# Nanobody Substitutions at the Interface with an HTH arsR-Type Protein

The target was a bacterial HTH arsR-type domain-containing protein.

Target sequence: MDALAIFKALSNPTRLQIMEWLKYPSRFFDENSYTQQGLGFGVGICVGDIQRRSGLAQSVISAYLQAMKEAGLLESERIGKGTYYRRNEAVIDEFRKFISDDL

Starting nanobody, numbered sequentially along the chain: EVQLVESGGGLVQPGGSLRLSCAASGFTSGILHMAWFRQAPGKEREFVAESTRDGRLFYGASVVGRFTMSRDDSKNTVYLQMNSLRAEDTAVYYCAARVRLSPTSAATYWGQGTLVTVSS

Computed backbone of the complex, before any changes:
Amino acid sequence: MDALAIFKALSNPTRLQIMEWLKYPSRFFDENSYTQQGLGFGVGICVGDIQRRSGLAQSVISAYLQAMKEAGLLESERIGKGTYYRRNEAVIDEFRKFISDDL
Amino acid sequence: EVQLVESGGGLVQPGGSLRLSCAASGFTSGILHMAWFRQAPGKEREFVAESTRDGRLFYGASVVGRFTMSRDDSKNTVYLQMNSLRAEDTAVYYCAARVRLSPTSAATYWGQGTLVTVSS
């Protein structure tokens, strides 16, 4: 776990919002669309749905998600043509303990 | 032709257990993702469990702690062990798979379903 990389990745209001959206995906995304594809929200949320909710350009959202993945906050998986992002709960738990114990 | 066949449904008393199977066949490329869903009368199809290609498992909130999904990749089969069954678990249970059709395409296939009835 690289705390400085995580702080840098989260120093943006949209990237913080993405963390919230991925924590509570049923609040922000259409579960029925995923069900029709035989997917739950466990695999994550596809880049297109994240982009649409953000209202930002796809290139911006793609760069944000890649930066968050490189920081260790997110994992991704390609299923067919779509790329799906989910929270890396192990890293987030380590970061929570770092905040609690060392800051 | 890709086929998914569920089995193992039946009538069970509350508190009981059942194990469902879903066997996949007829594909020429790998299975990308497998999942279990269920649909009770008058309700929308509900997510139950899923397995990613690398074997990560995720569960719906209503079944976590009671149901366990597993895979036997040598038989292209997934299982759903259902414990501590409740009346609200009564539904038709469906298996779903996303299967690679070509280097650039994939499709989702559904089984015909197996009925689970939880009743005293």
């Amino acid at each position: 776990m690289d705390a400085l990389a995580i702080f840098k990745a989260l120093s943006n209001p949209t990237r913080l919002q993405i963390m919230e959206w991925l924590k509570y995906p049923s609040r922000f995304f259409d579960e029925n669309s995923y069900t029709q594809q035989g997917l739950g929200f466990g695999v994550g949320i596809c880049v297109g749905d994240i982009q649409r909710r953000s209202g930002l350009a796809q290139s911006v959202i793609s760069a944000y998600l890649q930066a968050m993945k490189e920081a260790g906050l997110l994992e991704s998986e390609r299923i067919g043509k779509g790329t799906y992002y989910r929270r890396n709960e192990a890293v987030i738990d380590e970061f929570r303990k770092f905040i609690s114990d060392d800051l | 032709e890709v086929q998914l066949v569920e089995s193992g449904g039946g009538l069970v008393q509350p508190g009981g257990s059942l194990r469902l199977s879903c066997a996949a066949s007829g594909f020429t490329s790998g299975i990308l993702h497998m999942a279990w869903f269920r649909q009770a009368p008058g309700k929308e199809r509900e997510f139950v469990a899923e397995s990613t290609r690398d074997g990560r498992l995720f569960y719906g909130a209503s079944v976590v702690g009671r149901f366990t999904m597993s895979r036997d990749d040598s038989k292209n089969t997934v299982y759903l062990q259902m414990n501590s069954l409740r009346a609200e678990d009564t539904a038709v249970y469906y298996c779903a798979a996303r299967v690679r059709l070509s280097p650039t395409s994939a499709a989702t296939y559904w089984g015909q379903g197996t009925l689970v009835t939880v009743s005293s």

All structures and outcomes described here were computed by a predictive model, and real binding may differ.

## CDR2 and the target's Gly38–Gly40 loop

The first round introduced Glu50→Leu + Thr52→Leu into the binder's CDR2. Glu50 had hydrogen-bonded to the backbone of target Gly40, Gly42 and Val43, while Thr52 lay against target Glu77. The pair was predicted to strengthen binding and became the template for further substitutions. The binder shifted, bringing Leu50 against target Leu39, Leu52 against target Ile79 and its Arg56 into a salt bridge with target Glu77. Hydrophobic contact probably repaid the lost hydrogen bonds, as burying a carboxylate is costly.

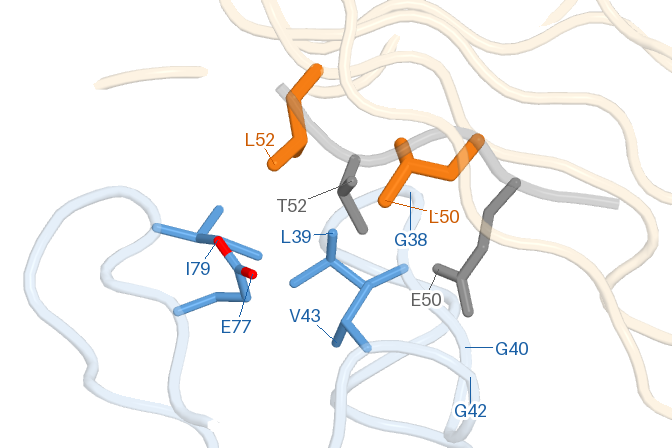
Glu50→Leu + Thr52→Leu near target Leu39, Val43, Glu77 and Ile79, with old side chains gray, new ones orange and target residues blue. Here and below, any dashes link polar atoms that lie close in one sampled model; a bond that most other predictions lack is treated as absent in the text.

Round two tried Leu50→Phe + Thr108→Val. Leu50 touched target Leu39, and Thr108 in CDR3 hydrogen-bonded to the backbone of target Gln36. The modelled interaction got much weaker, and the binder could not be placed reliably. Phenylalanine may have been too bulky, and valine lacks threonine's hydroxyl.

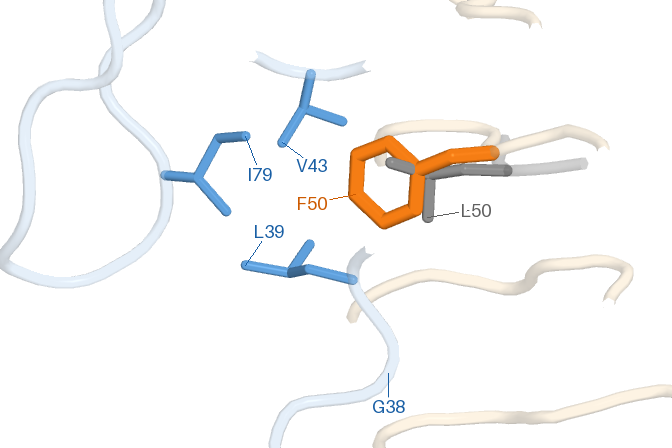
Leu50→Phe near target Gly38, Leu39, Val43 and Ile79.

Leu52→Tyr + Arg98→Tyr replaced side chains resting on target Ile79 and Gln37, respectively. This variant was expected to be a far weaker binder. Its orientation was uncertain, so crowding by either ring remained conjecture.

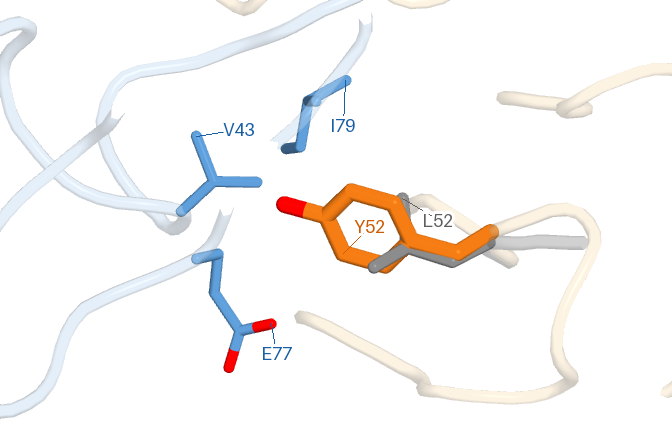
Leu52→Tyr overlaid on the template's pose, near target Val43, Glu77 and Ile79.

The next round combined His33→Thr + Phe58→Val. His33 in CDR1 hydrogen-bonded to the backbone of target Gln37 and Gly38, while Phe58 in CDR2 covered target Val43, Glu77 and Arg86. The change was predicted to destabilize the complex severely, leaving no dependable arrangement. Both shorter side chains may have failed to reach their partners.

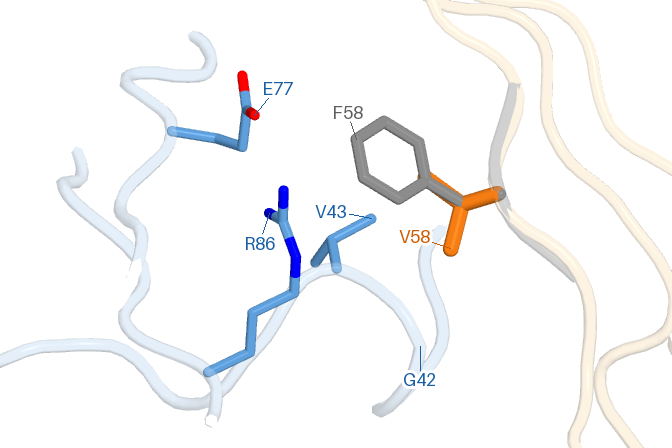
Phe58→Val overlaid on the template's pose, near target Gly42, Val43, Glu77 and Arg86.

## CDR3 and the rim near target Lys81

Arg98→Ser + Thr104→Trp altered two CDR3 residues, the first lying against target Gln37 and the second just grazing target Lys81. The pair was predicted to impair binding greatly, and no clear binding mode emerged. Serine may have left a gap beside that glutamine, though the added bulk of tryptophan could also have mattered.

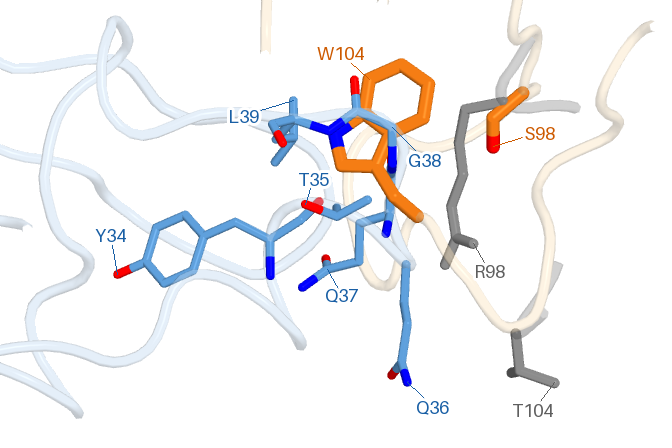
Arg98→Ser + Thr104→Trp overlaid on the template's pose, near target Gln36, Gln37 and Gly38.

Tyr59→His + Thr104→Ile involved residues that only brushed target Gly42 and Lys81, respectively. Binding was predicted to weaken sharply, with the binder's placement unresolved. Such marginal contacts did not explain the loss.

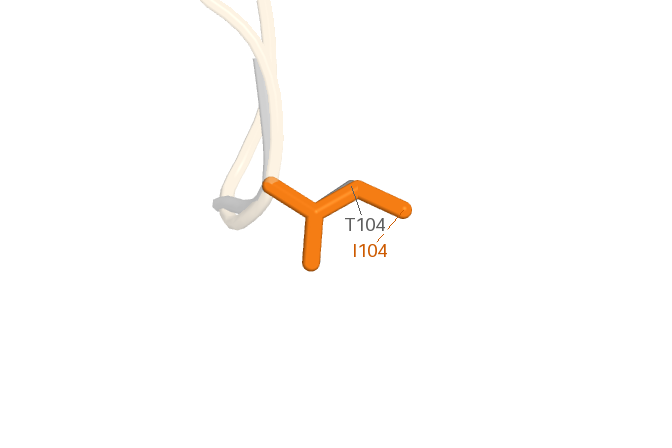
Thr104→Ile overlaid on the template's pose, with no target residue near enough to draw.

Round seven used Arg98→Tyr + Thr104→Tyr, again at the contact with target Gln37 and the fringe of target Lys81. The modelled interaction became far weaker and had no trustworthy geometry. Arg98→Tyr had now fared poorly with different partners, which made it suspect without isolating it.

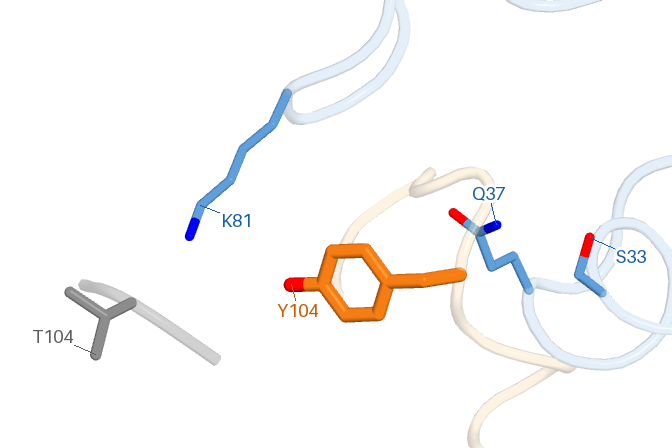
Thr104→Tyr overlaid on the template's pose, near target Ser33, Gln37 and Lys81.

## The patches around target Val43 and Gln37

Phe58→Tyr + Tyr59→Phe moved a hydroxyl between neighbours. Phe58 lay over target Val43, Glu77 and Arg86, whereas Tyr59 skimmed target Gly42. The result was expected to be a weaker binder. Tyr58 still covered that patch and hydrogen-bonded to target Glu77, while Phe59 stayed peripheral. The new bond perhaps failed to repay the cost of stripping water from the hydroxyl.

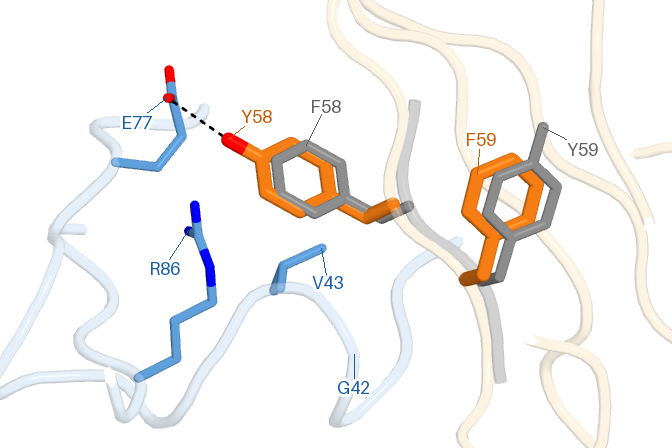
Phe58→Tyr + Tyr59→Phe near target Gly42, Val43, Glu77 and Arg86.

His33→Tyr + Tyr59→Thr changed the histidine bonded to the backbone of target Gln37 and Gly38, along with the light touch on target Gly42. A large destabilization of the complex was predicted, and the binder found no definite position. The longer tyrosine probably could not reproduce histidine's bonding geometry.

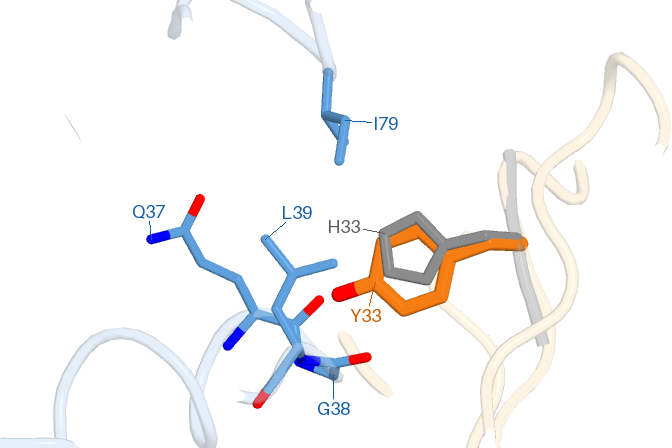
His33→Tyr overlaid on the template's pose, near target Gln37, Gly38, Leu39 and Ile79.

Round ten made Leu52→Pro + Phe58→Tyr, at the contacts with target Ile79 and the target's Val43 patch. These substitutions were predicted to weaken binding drastically. No credible complex formed, although one had with Tyr58 in round eight, suggesting that proline may have distorted CDR2.

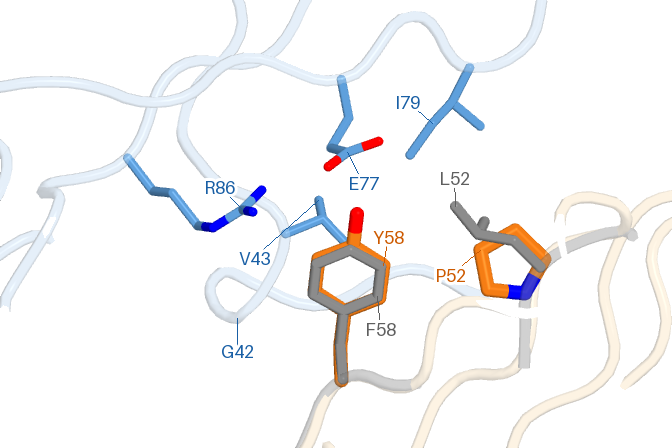
Leu52→Pro + Phe58→Tyr overlaid on the template's pose, near target Val43, Glu77, Ile79 and Arg86.

His33→Tyr + Arg98→Gly replaced two residues that both engaged target Gln37, through a backbone hydrogen bond and through packing. The modelled interaction weakened greatly, and the docking became ambiguous. Glycine removed a side chain altogether, possibly compounding a poor fit of tyrosine.

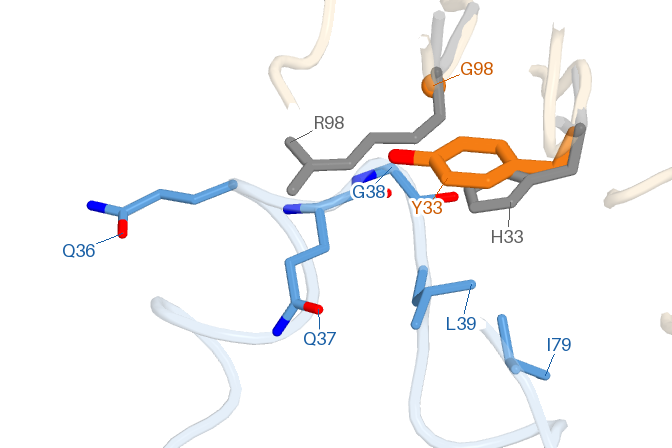
His33→Tyr + Arg98→Gly overlaid on the template's pose, near target Gln37, Gly38 and Leu39.

## The target's Glu77–Lys81 segment and its neighbours

Leu32→Ile + Thr104→Lys came next. Leu32 in CDR1 had no consistent target contact, and Thr104 only grazed target Lys81. The pair was predicted to improve binding and was carried forward in the template. Ile32 met target Gly80, and the backbone of binder Pro103 hydrogen-bonded to target Lys81. Binder His33 and Leu50 added packing with target Gly38 and Val43, respectively. Lys104 itself stayed marginal, so the gain probably reflected closer overall seating.

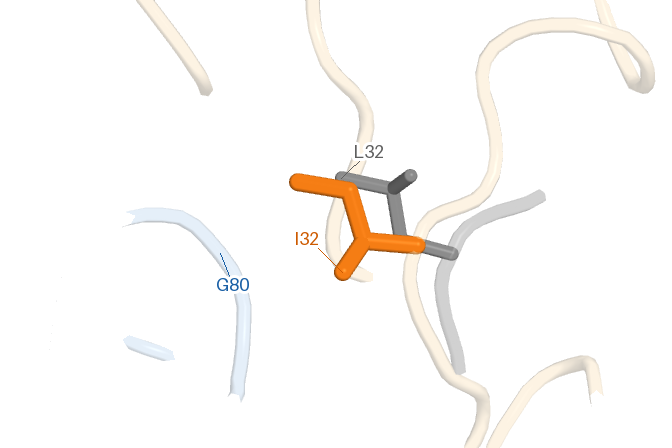
Leu32→Ile beside target Gly80.

Leu52→Asp + Phe58→Trp exchanged the residues on target Ile79 and on the target patch of Gly42, Val43, Glu77 and Arg86. This design was expected to be a much weaker binder, and its placement was unreliable. Aspartate likely suited neither hydrophobic Ile79 nor acidic Glu77, and tryptophan may have been oversized.

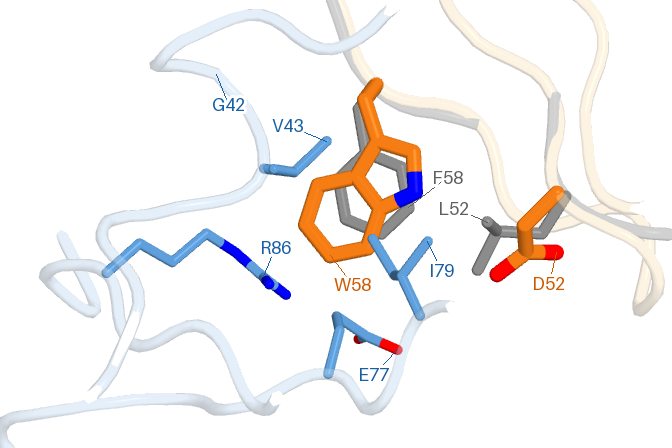
Leu52→Asp + Phe58→Trp overlaid on the template's pose, near target Val43, Glu77, Ile79 and Arg86.

Round fourteen paired Phe58→Tyr + Thr108→Asn. Phe58 covered the same patch, while Thr108 bonded to the backbone of target Gln36 and lay against target Gln37. Binding was predicted to be heavily impaired, with no well-defined complex. Asparagine can form hydrogen bonds, but perhaps not from threonine's compact geometry.

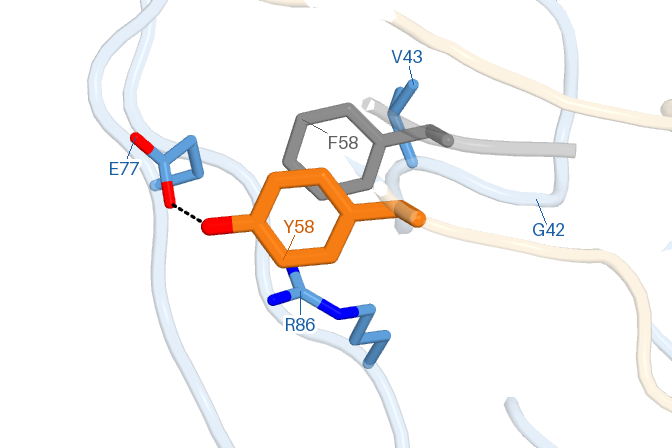
Phe58→Tyr near target Gly42, Val43, Glu77 and Arg86.

Phe58→Asn + Lys104→Glu removed the ring from that patch and reversed the charge at the edge of target Lys81. The modelled interaction got weaker. Asn58 bonded to the backbone of target Gly42 and touched target Val43, but no longer reached target Glu77 or Arg86. Glu104 made no lasting contact despite its complementary charge. Lost aromatic coverage was the likelier cause.

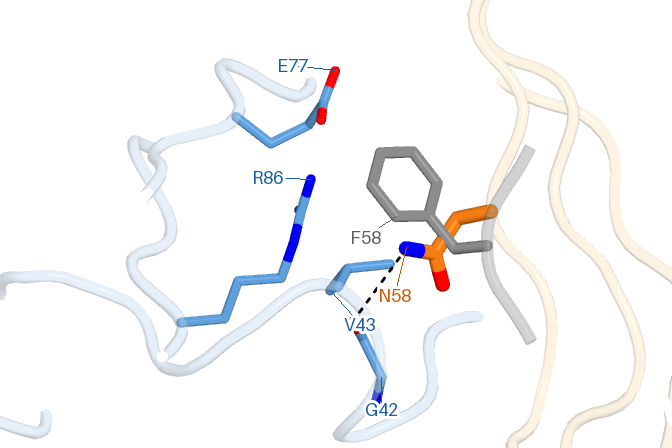
Phe58→Asn near target Gly42, Val43, Glu77 and Arg86.

Ile32→Gln + Arg98→Tyr altered the contacts with target Gly80 and Gln37. The substitutions were predicted to destabilize the complex markedly, and its geometry was left in doubt. Tyrosine at 98 may again have fitted badly, though losing the hydrophobic isoleucine could have contributed.

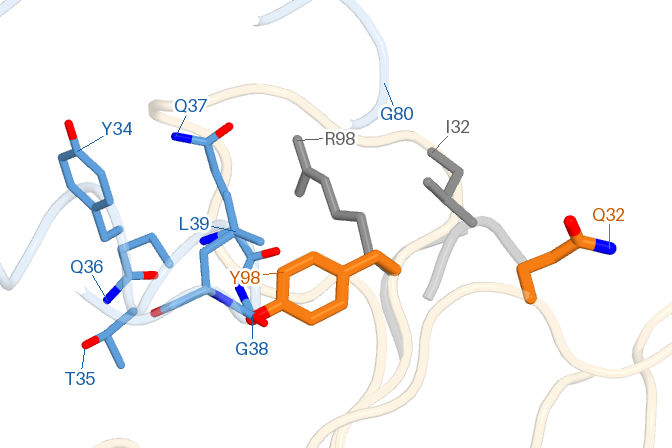
Ile32→Gln + Arg98→Tyr overlaid on the template's pose, near target Gln37, Gly38 and Gly80.

In Ala35→His + Phe58→His, the binder's alanine had scarcely reached target Gly38, while its phenylalanine spanned the target's Val43 patch. A far weaker binder was expected, with no settled orientation. Histidine may have overfilled the space at 35 and offered too polar a ring at 58.

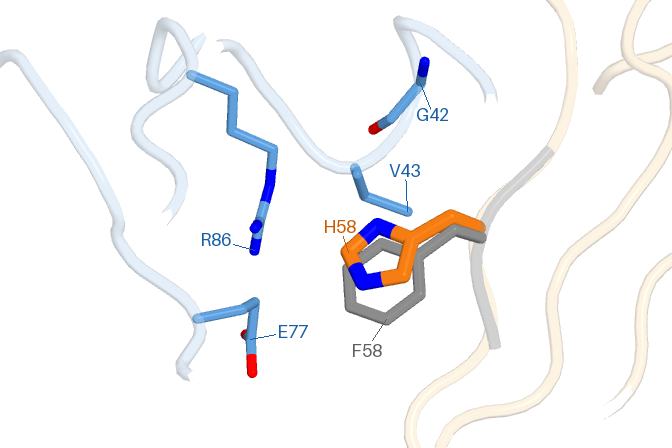
Phe58→His overlaid on the template's pose, near target Gly42, Val43, Glu77 and Arg86.

Leu52→Thr + Arg56→Val restored the original residue at 52, where leucine touched target Ile79, and removed the salt bridge to target Glu77. The pair was predicted to strengthen binding and became the template. Thr52 kept the Ile79 contact, Val56 lay against Glu77, and binder Ile32 and His33 also reached Ile79. The smaller side chains probably let this target strand nestle closer, outweighing the lost ion pair.

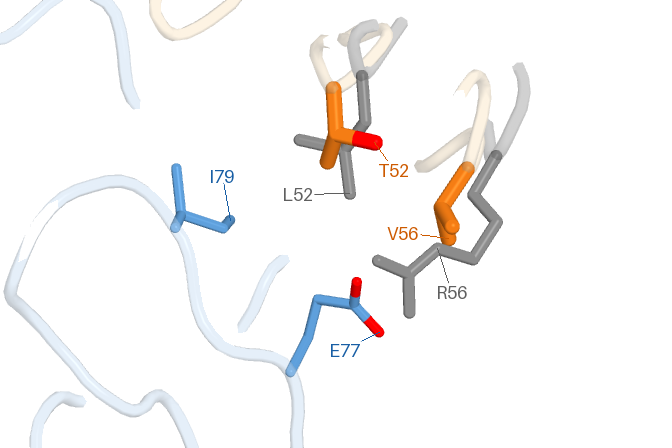
Leu52→Thr + Arg56→Val beside target Glu77 and Ile79.

Arg98→Glu + Thr108→Lys changed two residues lying against target Gln37, the threonine also bonding to the backbone of target Gln36. The modelled interaction got far weaker, and no convincing arrangement remained. The new charged side chains probably could not preserve that fit around the glutamines.

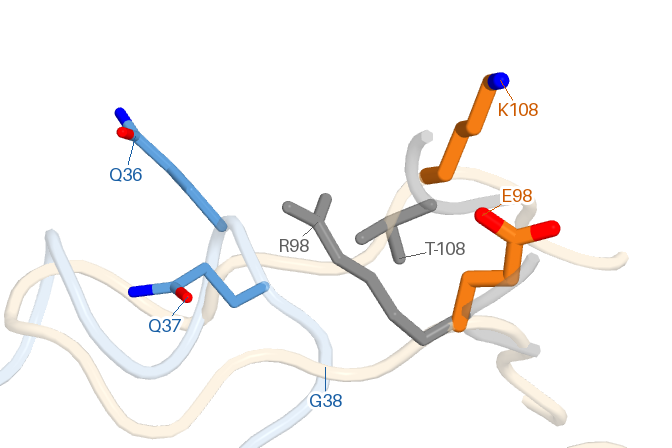
Arg98→Glu + Thr108→Lys overlaid on the template's pose, near target Gln36, Gln37 and Gly38.

## The interface as a whole

The best design came from round eighteen and differed from the start by Leu32→Ile + Glu50→Leu + Arg56→Val + Thr104→Lys. It was expected to be a far stronger binder than the starting nanobody, and its interface was modelled with confidence.

Final sequence: EVQLVESGGGLVQPGGSLRLSCAASGFTSGIIHMAWFRQAPGKEREFVALSTRDGVLFYGASVVGRFTMSRDDSKNTVYLQMNSLRAEDTAVYYCAARVRLSPKSAATYWGQGTLVTVSS

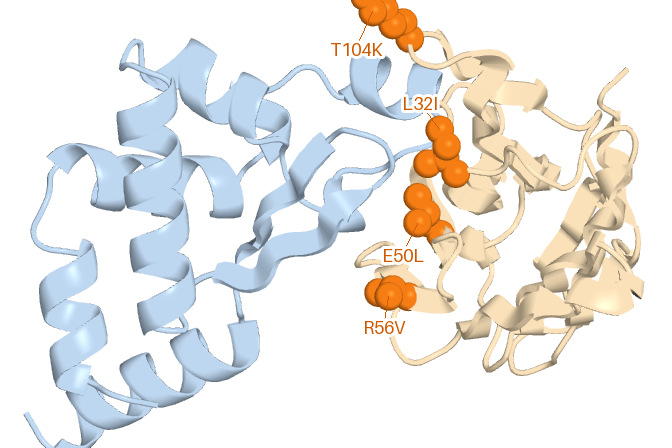
The final complex, with the target pale blue, the binder pale orange and side chains differing from the start as orange spheres.

Because substitutions came in pairs, individual preferences remained inferences. The predictions favored compact, mostly hydrophobic binder side chains around target Leu39, Val43 and the Glu77–Ile79 strand: isoleucine at 32, leucine at 50, threonine at 52 and valine at 56. Phenylalanine at 58 best suited the patch from target Gly42 to Arg86, and the unchanged framework residues Phe37, Phe47 and Trp110 covered target Thr35 and the Gly38–Gly40 loop.

The favored polar contacts were mainly to the target backbone at Gln36–Gly38, made by binder His33 and Thr108, with binder Arg98 resting on target Gln37. The predictions disfavored designs that replaced these residues or Phe58, enlarged position 35 or 50, or placed tyrosine, proline or aspartate at 52. Overall, they favored close fit over added bulk or charge pairing.